The target is a DUF3168 domain-containing protein from Halomonas.

Target sequence: MITDFYYICSQSSELQALLNDSNNDIKIFPILAPQGTGYPYIKYQTISVTTYSLLAHDDVADQVRVQVDIFAKKYSDTTSIAKEIRKTFKDLAKVEFRFEDFDNTALVYRYSLEIQFIQDVDFT

Starting minibinder: MAKIDYSEEDVRNFAREFHAVLRRAARGINPEATAPQLRFMREALKSMTPESLRLFREALEEEERAA

Modelled complex:
Amino acid sequence: MITDFYYICSQSSELQALLNDSNNDIKIFPILAPQGTGYPYIKYQTISVTTYSLLAHDDVADQVRVQVDIFAKKYSDTTSIAKEIRKTFKDLAKVEFRFEDFDNTALVYRYSLEIQFIQDVDFT
Amino acid sequence: MAKIDYSEEDVRNFAREFHAVLRRAARGINPEATAPQLRFMREALKSMTPESLRLFREALEEEERAA
């Protein structure tokens, strides 16, 4: 099962249009963004992993909770990206709003989501 | 260019994710995704102070032993 936040987003032409850099690589980073990365971009981080034994099949799967932070100079860019994330994960994961704030030093908006999905343990 | 002294928590989480991406790459899983991920993560490493980088290497070794 290929249930990976980065991989799933990277397959979306709509998210690519919103987040690609000049090399056509989607600006979605685990934990740390490269220094100097231009807006908008996403950072994500695994919050927790809960392992389940699947019903009588010897299969093991993880429920993974991921914090997803969208950073943008314009608030409307954060809500547009969040909307597209909700669309992309509609049938794959539960997506919940966490919080939003504004960084007065960098002058950027942050919009934070939590995404919960099931992942095959071989991806962990 | 100024280096960044990341928190221990951030460095350890980054090392865990780095190991996970390396493992997927070694197994040939989603090479079109793991290649740019590794490139970005290597770029982020360039900004670490020597202290953060030492922590990263230690944490990565711990992940490799646990794998």
């Amino acid at each position: 099962m290929i249930t990976d936040f980065y991989y799933i987003c990277s397959q979306s032409s709509e998210l690519q249009a919103l987040l690609n850099d000049s090399n056509n690589d989607i600006k979605i980073f685990p934990i740390l963004a490269p220094q100097g990365t231009g807006y908008p971009y996403i950072k994500y981080q695994t919050i927790s992993v809960t392992t389940y034994s699947l019903l009588a099949h010897d299969d093991v799967a993880d429920q993974v909770r991921v914090q997803v932070d969208i950073f943008a100079k314009k608030y409307s860019d954060t809500t547009s990206i969040a909307k597209e994330i909700r669309k992309t994960f509609k049938d794959l994961a539960k997506v919940e709003f966490r919080f939003e704030d504004f960084d007065n030093t960098a002058l950027v908006y942050r919009y934070s989501l939590e995404i919960q999905f099931i992942q095959d343990v071989d991806f962990t | 260019m100024a280096k960044i002294d990341y928190s221990e928590e951030d460095v350890r989480n980054f090392a865990r994710e780095f190991h996970a991406v390396l493992r997927r790459a070694a197994r040939g899983i989603n090479p079109e995704a793991t290649a740019p991920q590794l490139r970005f993560m290597r770029e982020a490493l360039k900004s670490m102070t020597p202290e953060s980088l030492r922590l990263f290497r230690e944490a990565l070794e711990e992940e490799e032993r646990a794998a």

All structures and binding effects below are model predictions, and experiments might show something different.

## Trial 1: E17R/R39V

E17R/R39V is predicted to destabilize the complex severely. In the parent sequence, Glu17 rests against target Pro30 and Arg39 forms a salt bridge with target Asp25. Valine cannot supply that charge, which may matter, but the variant has no reliable pose and the two effects cannot be separated.

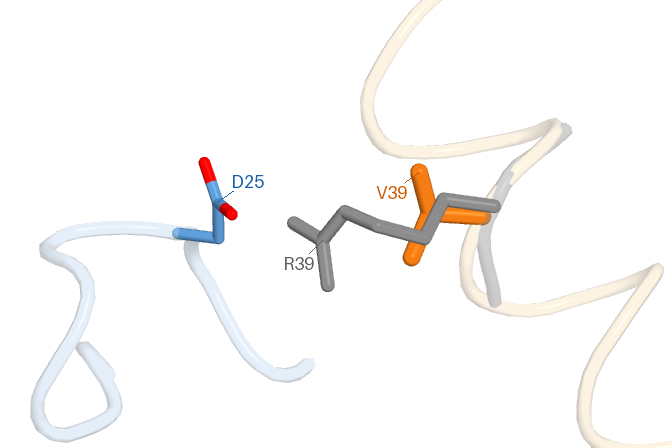
R39V overlaid on the earlier pose near target Asp25, with the old side chain gray, the new one orange and target residues blue. Each close-up shows one of several predicted models, with close polar atoms joined by dashes; the discussion ignores those that don't recur across predictions.

## Trial 2: F14V/R27H

Large destabilization is predicted for F14V/R27H. Val14 still meets target Ile31 and Leu32, but offers less hydrophobic surface than phenylalanine. His27 loses the arginine's hydrogen bond to the target Asp122 backbone, and binder Phe40 shifts from target Pro34 toward Ile26. Either mutation could be responsible.

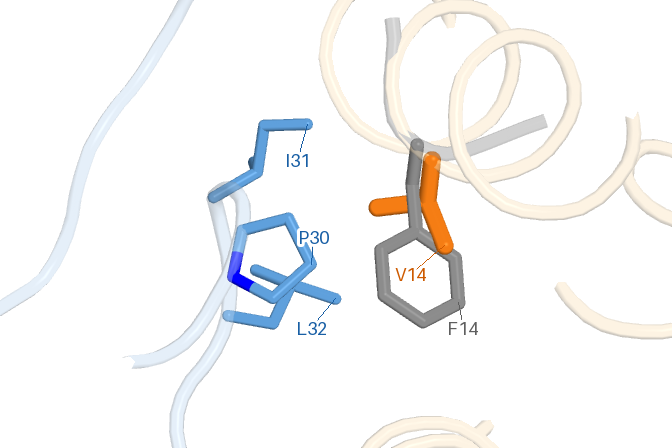
F14V beside target Pro30, Ile31 and Leu32.

## Trial 3: Q37E

On its own, Q37E is predicted to destabilize the complex sharply. The parent's Gln37 lies against target Tyr6 and hydrogen-bonds to target Tyr44, whereas the variant cannot be placed with confidence. Glutamate has nearly the same shape, so its charge may be unwelcome here in this background.

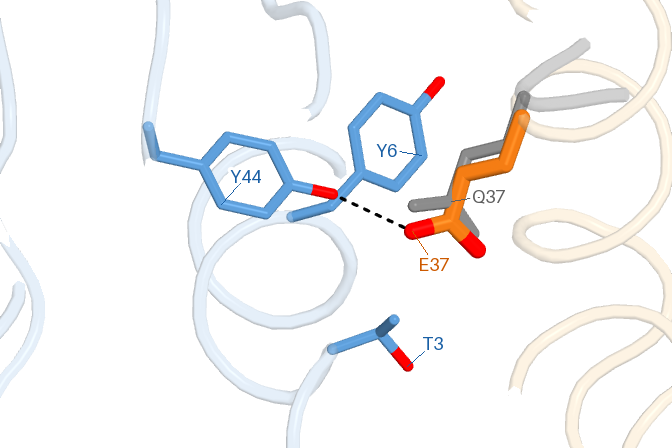
Q37E with target Thr3, Tyr6 and Tyr44.

## Trial 4: R24L/A44I

With R24L/A44I, the complex is predicted to be far less stable. Binder Arg24 only grazes target Asp4 and Phe123, while Ala44 sits against target Leu32. Isoleucine could crowd that spot, or the arginine could matter more than it appears to. No dependable pose emerges to settle it.

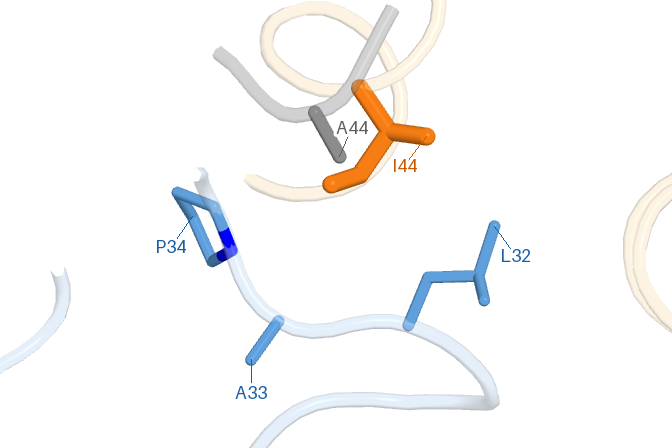
A44I near target Leu32, Ala33 and Pro34.

## Trial 5: N13S/R39L

N13S/R39L is predicted to destabilize the complex. Binder Asn13 brushes target Ile31 and Gln45, and serine gains a hydrogen bond to the latter. Leu39, however, gives up the salt bridge to target Asp25 and finds no lasting partner. That loss plausibly outweighs the new bond.

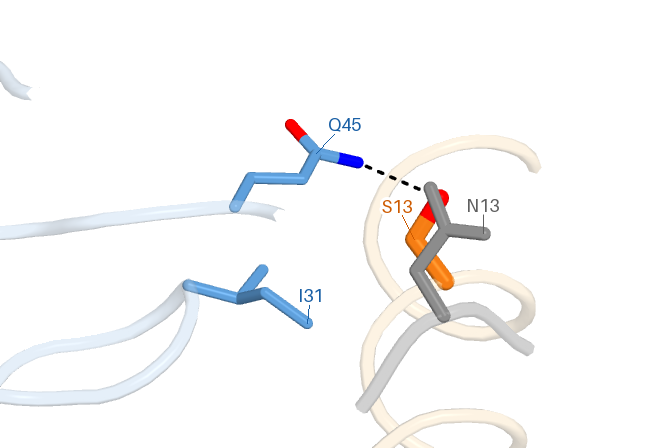
N13S with target Ile31 and Gln45.

## Trial 6: N30H/P36K

N30H/P36K is predicted to stabilize the complex, and this variant becomes the parent sequence. His30 lies against target Tyr7, as the asparagine did. Binder Pro36 hardly reached target Tyr6 and Asp25, but Lys36 leans on Asp25 and forms a salt bridge with it. The added charge pairing is an appealing explanation, though neither mutation is tested alone.

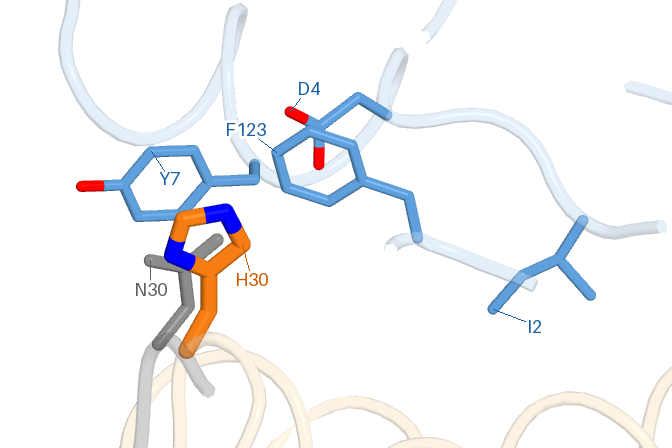
N30H among target Ile2, Asp4, Tyr7 and Phe123.

## Trial 7: R23Q/Q37E

The prediction for R23Q/Q37E is a less stable complex. Binder position 23 makes no consistent contact either way, and Glu37 keeps glutamine's contacts with target Tyr6 and Tyr44. Elsewhere, binder Arg24 loses a salt bridge to target Asp4, and Phe40 leaves target Pro34. Both mutations make the binder more negative, which may suit this acidic target poorly.

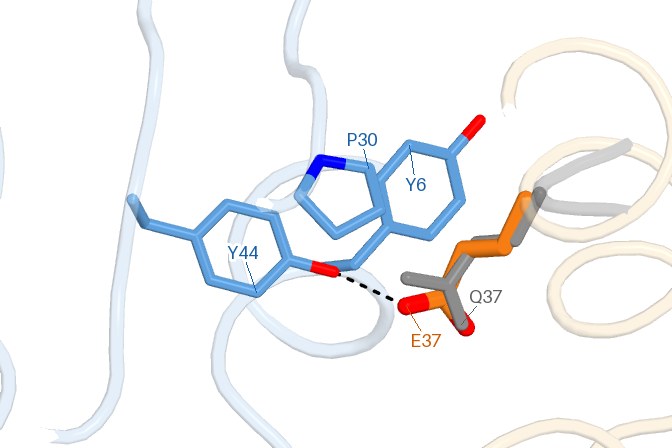
Q37E beside target Tyr6, Pro30 and Tyr44.

## Trial 8: A44V

A44V is predicted to stabilize the complex and joins the parent sequence. Alanine only skims target Leu32, Ala33 and Pro34 in the preceding design, while valine nestles against them, probably filling spare room along this nonpolar loop. Binder Asp10 also reaches target Leu32, although Ser47 loses its hydrogen bond to target Gln35. The earlier isoleucine came with R24L, so it sets no firm size limit.

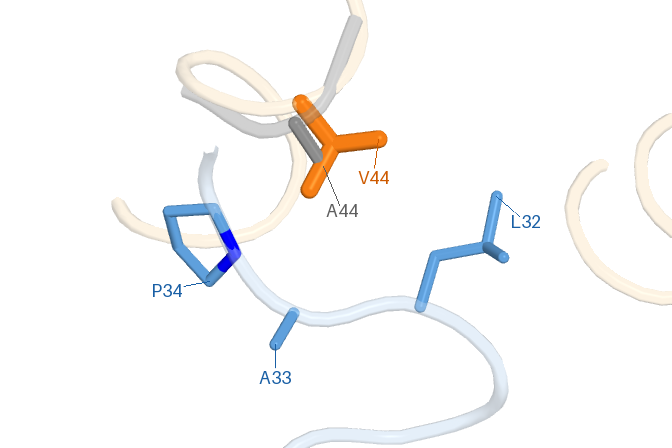
A44V against target Leu32, Ala33 and Pro34.

## Trial 9: M1N/S47D

M1N/S47D leaves predicted stability about the same, so the parent stays. Both binder positions touch target Gln35 before and after, and Asp47 adds a hydrogen bond to its backbone. Such a bond may gain little over bonding to water.

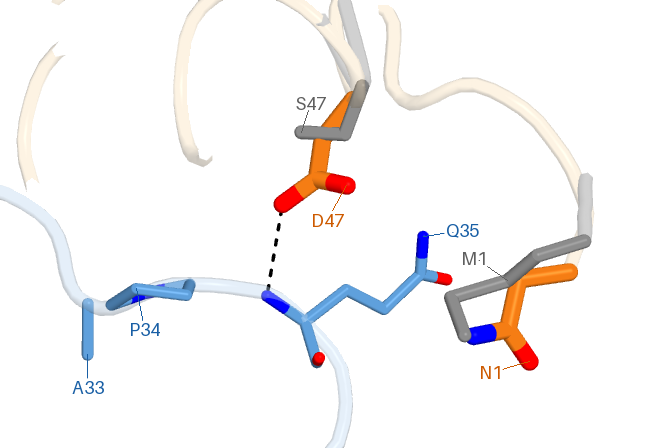
S47D and M1N near target Ala33, Pro34 and Gln35.

## Trial 10: A59F

No real change is predicted for A59F. Neither alanine nor phenylalanine at this site in the binder's third helix stays in touch with the target, so the ring adds nothing to the interface.

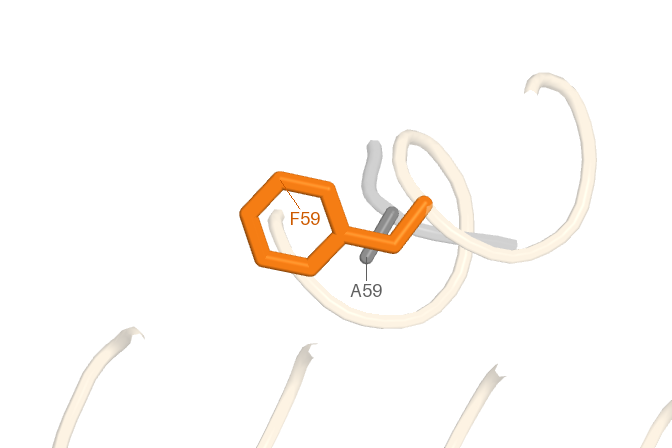
A59F, with no target residue close enough to draw.

## Trial 11: Q37E/F40G

Q37E/F40G comes out neutral in the prediction and is not kept. Glu37 retains target Tyr6 and Tyr44 and also meets Pro30. Binder Phe40 covers target Asp25, Phe29 and Pro34, whereas glycine scarcely reaches Pro34. The contacts do not explain why this is tolerated, but glutamate's cost at 37 evidently depends on the surrounding sequence.

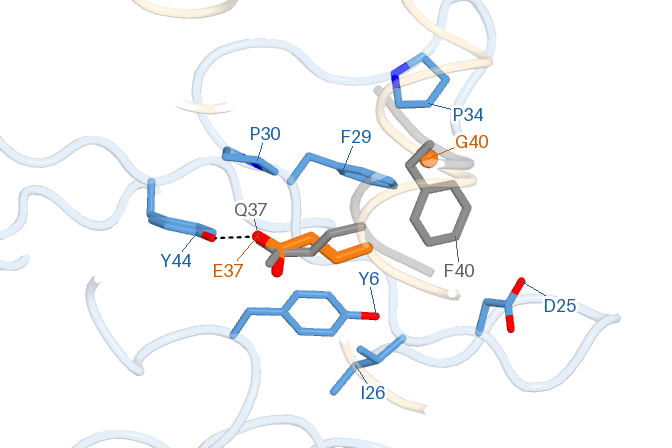
Q37E and F40G with target Tyr6, Asp25, Ile26, Phe29, Pro30, Pro34 and Tyr44.

## Trial 12: A33Y

Predicted stability holds level with A33Y, and the parent is retained. Binder Ala33 touches target Tyr6, while tyrosine extends to target Tyr7 and Ser10 as well and hydrogen-bonds to Gln11. The broader contact brings no evident benefit.

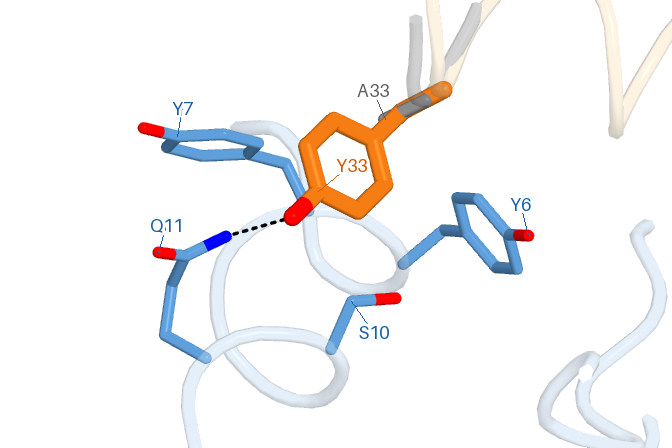
A33Y alongside target Tyr6, Tyr7, Ser10 and Gln11.

## Trial 13: A2P/E43A

A2P/E43A is predicted to make little difference. Pro2 preserves the binder's backbone hydrogen bond to target Gln35, and Ala43 touches target Pro34 as glutamate did. Neither contact seems to need the original side chain.

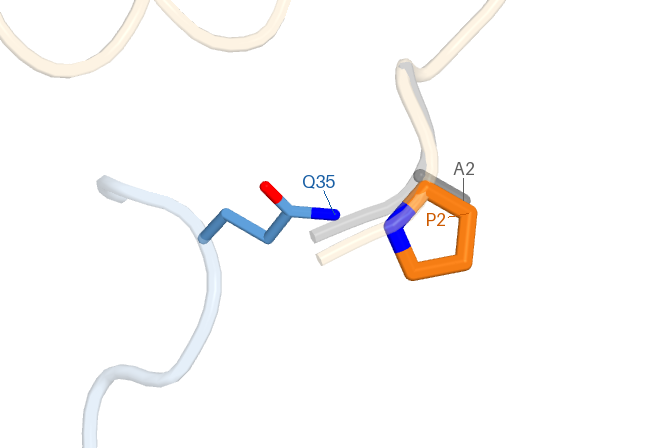
A2P next to target Gln35.

## Trial 14: N13L

With N13L, predicted stability is essentially unchanged. Asparagine and leucine both rest on target Ile31, and the more hydrophobic partner earns nothing noticeable, perhaps because the site is partly exposed.

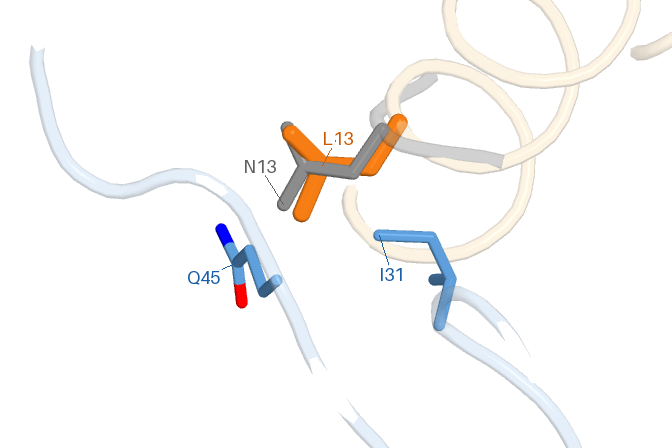
N13L near target Ile31 and Gln45.

## Trial 15: F40S

F40S is also predicted to be roughly neutral. Serine keeps target Phe29 but lets go of Asp25 and Pro34, while binder Ala33 shifts from target Tyr6 to Tyr7. Together with the glycine variant, this suggests that the ring at 40 is dispensable in this parent.

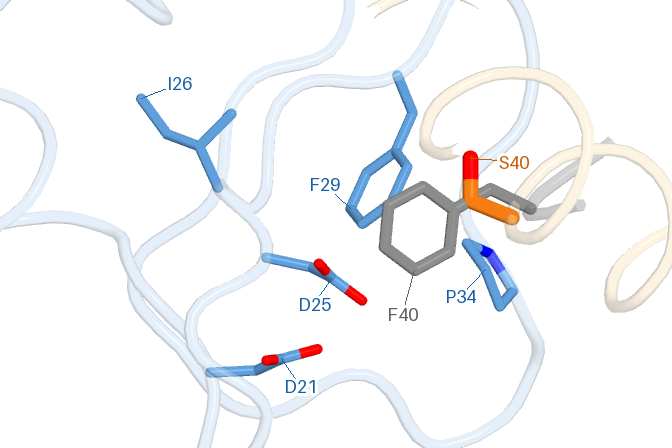
F40S with target Asp21, Asp25, Ile26, Phe29 and Pro34.

## Trial 16: M1Q

M1Q has no appreciable predicted effect. Glutamine drops methionine's contact with target Gln35, and binder Ala33 picks up target Tyr7. The binder's first side chain appears to contribute little.

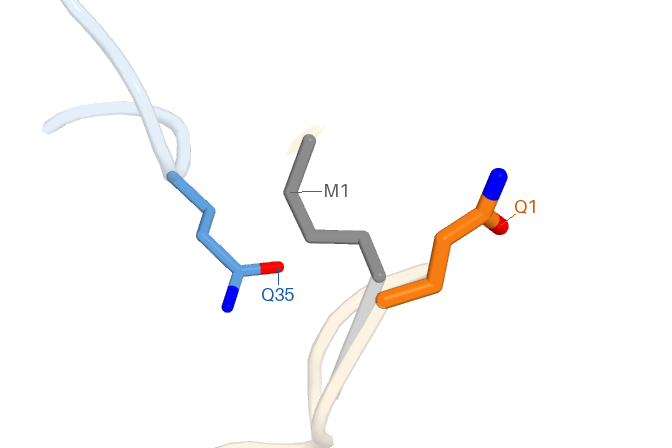
M1Q near target Gln35.

## Trial 17: F14L/Q37D

F14L/Q37D is predicted to destabilize the complex greatly, leaving no trustworthy pose. Leucine removes the aromatic ring that lies on target Ile31 and Leu32. Aspartate is charged and shorter than glutamine, so it may fall short of target Tyr44. Either or both could account for the loss.

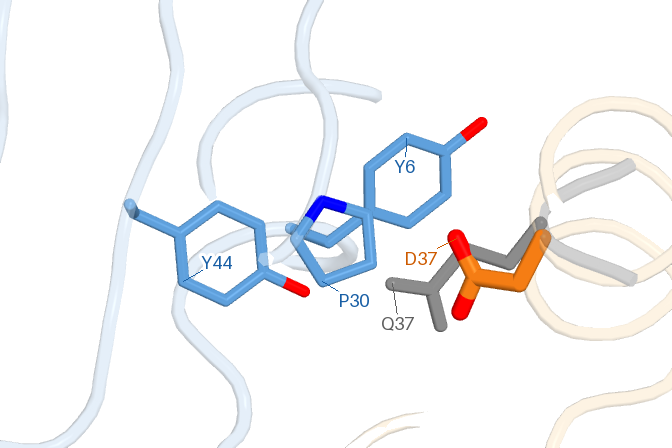
Q37D overlaid on the earlier pose with target Tyr6, Pro30 and Tyr44.

## Trial 18: A33I

A33I is predicted to destabilize the complex. Isoleucine adds target Tyr7 to alanine's contact with target Tyr6, so the contacts do not explain the drop. Since the larger tyrosine is tolerated, branching close to the helix backbone is a likelier problem than bulk.

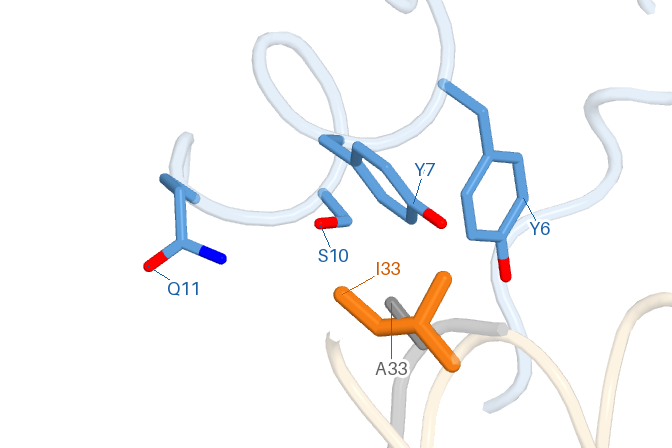
A33I beside target Tyr6, Tyr7, Ser10 and Gln11.

## What the predictions favor

The best design carries N30H/P36K/A44V. Its complex is predicted to be far more stable than the starting one, with a confidently modelled interface.

Final sequence: MAKIDYSEEDVRNFAREFHAVLRRAARGIHPEATAKQLRFMREVLKSMTPESLRLFREALEEEERAA

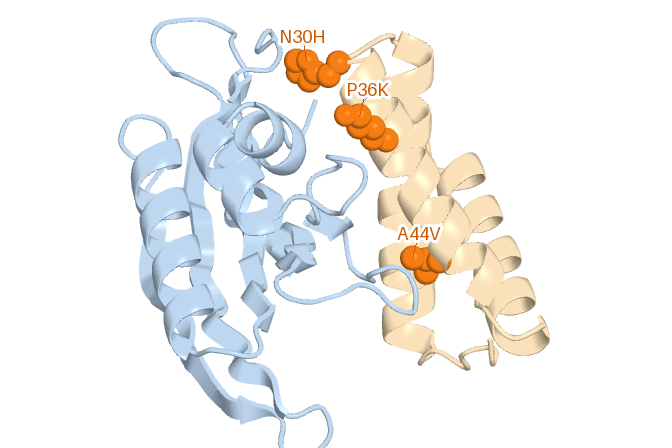
The final complex, with the target pale blue, the binder pale orange and the mutated side chains as orange spheres.

The predictions favor nonpolar cover for the target's Pro30–Pro34 stretch. Valine at binder position 44 is the only gain traced to a single mutation. Phe14, on target Ile31 and Leu32, is worth keeping, although both unfavorable replacements came with a second mutation.

Positive charge near target Asp25, from binder Lys36 and Arg39, also appears favored. Along the target helix bearing Tyr6 and Tyr7, the best design uses His30, Ala33 and Gln37, the last also hydrogen-bonding to target Tyr44.

The predictions argue against isoleucine at binder position 33 and, less directly, nonpolar residues at 39. Acids at 37 are risky, being tolerated only alongside F40G. Binder positions 1, 2, 13, 40, 43, 47 and 59 accept substitutions in the improved design with little predicted effect, and extra contacts alone do not guarantee a gain.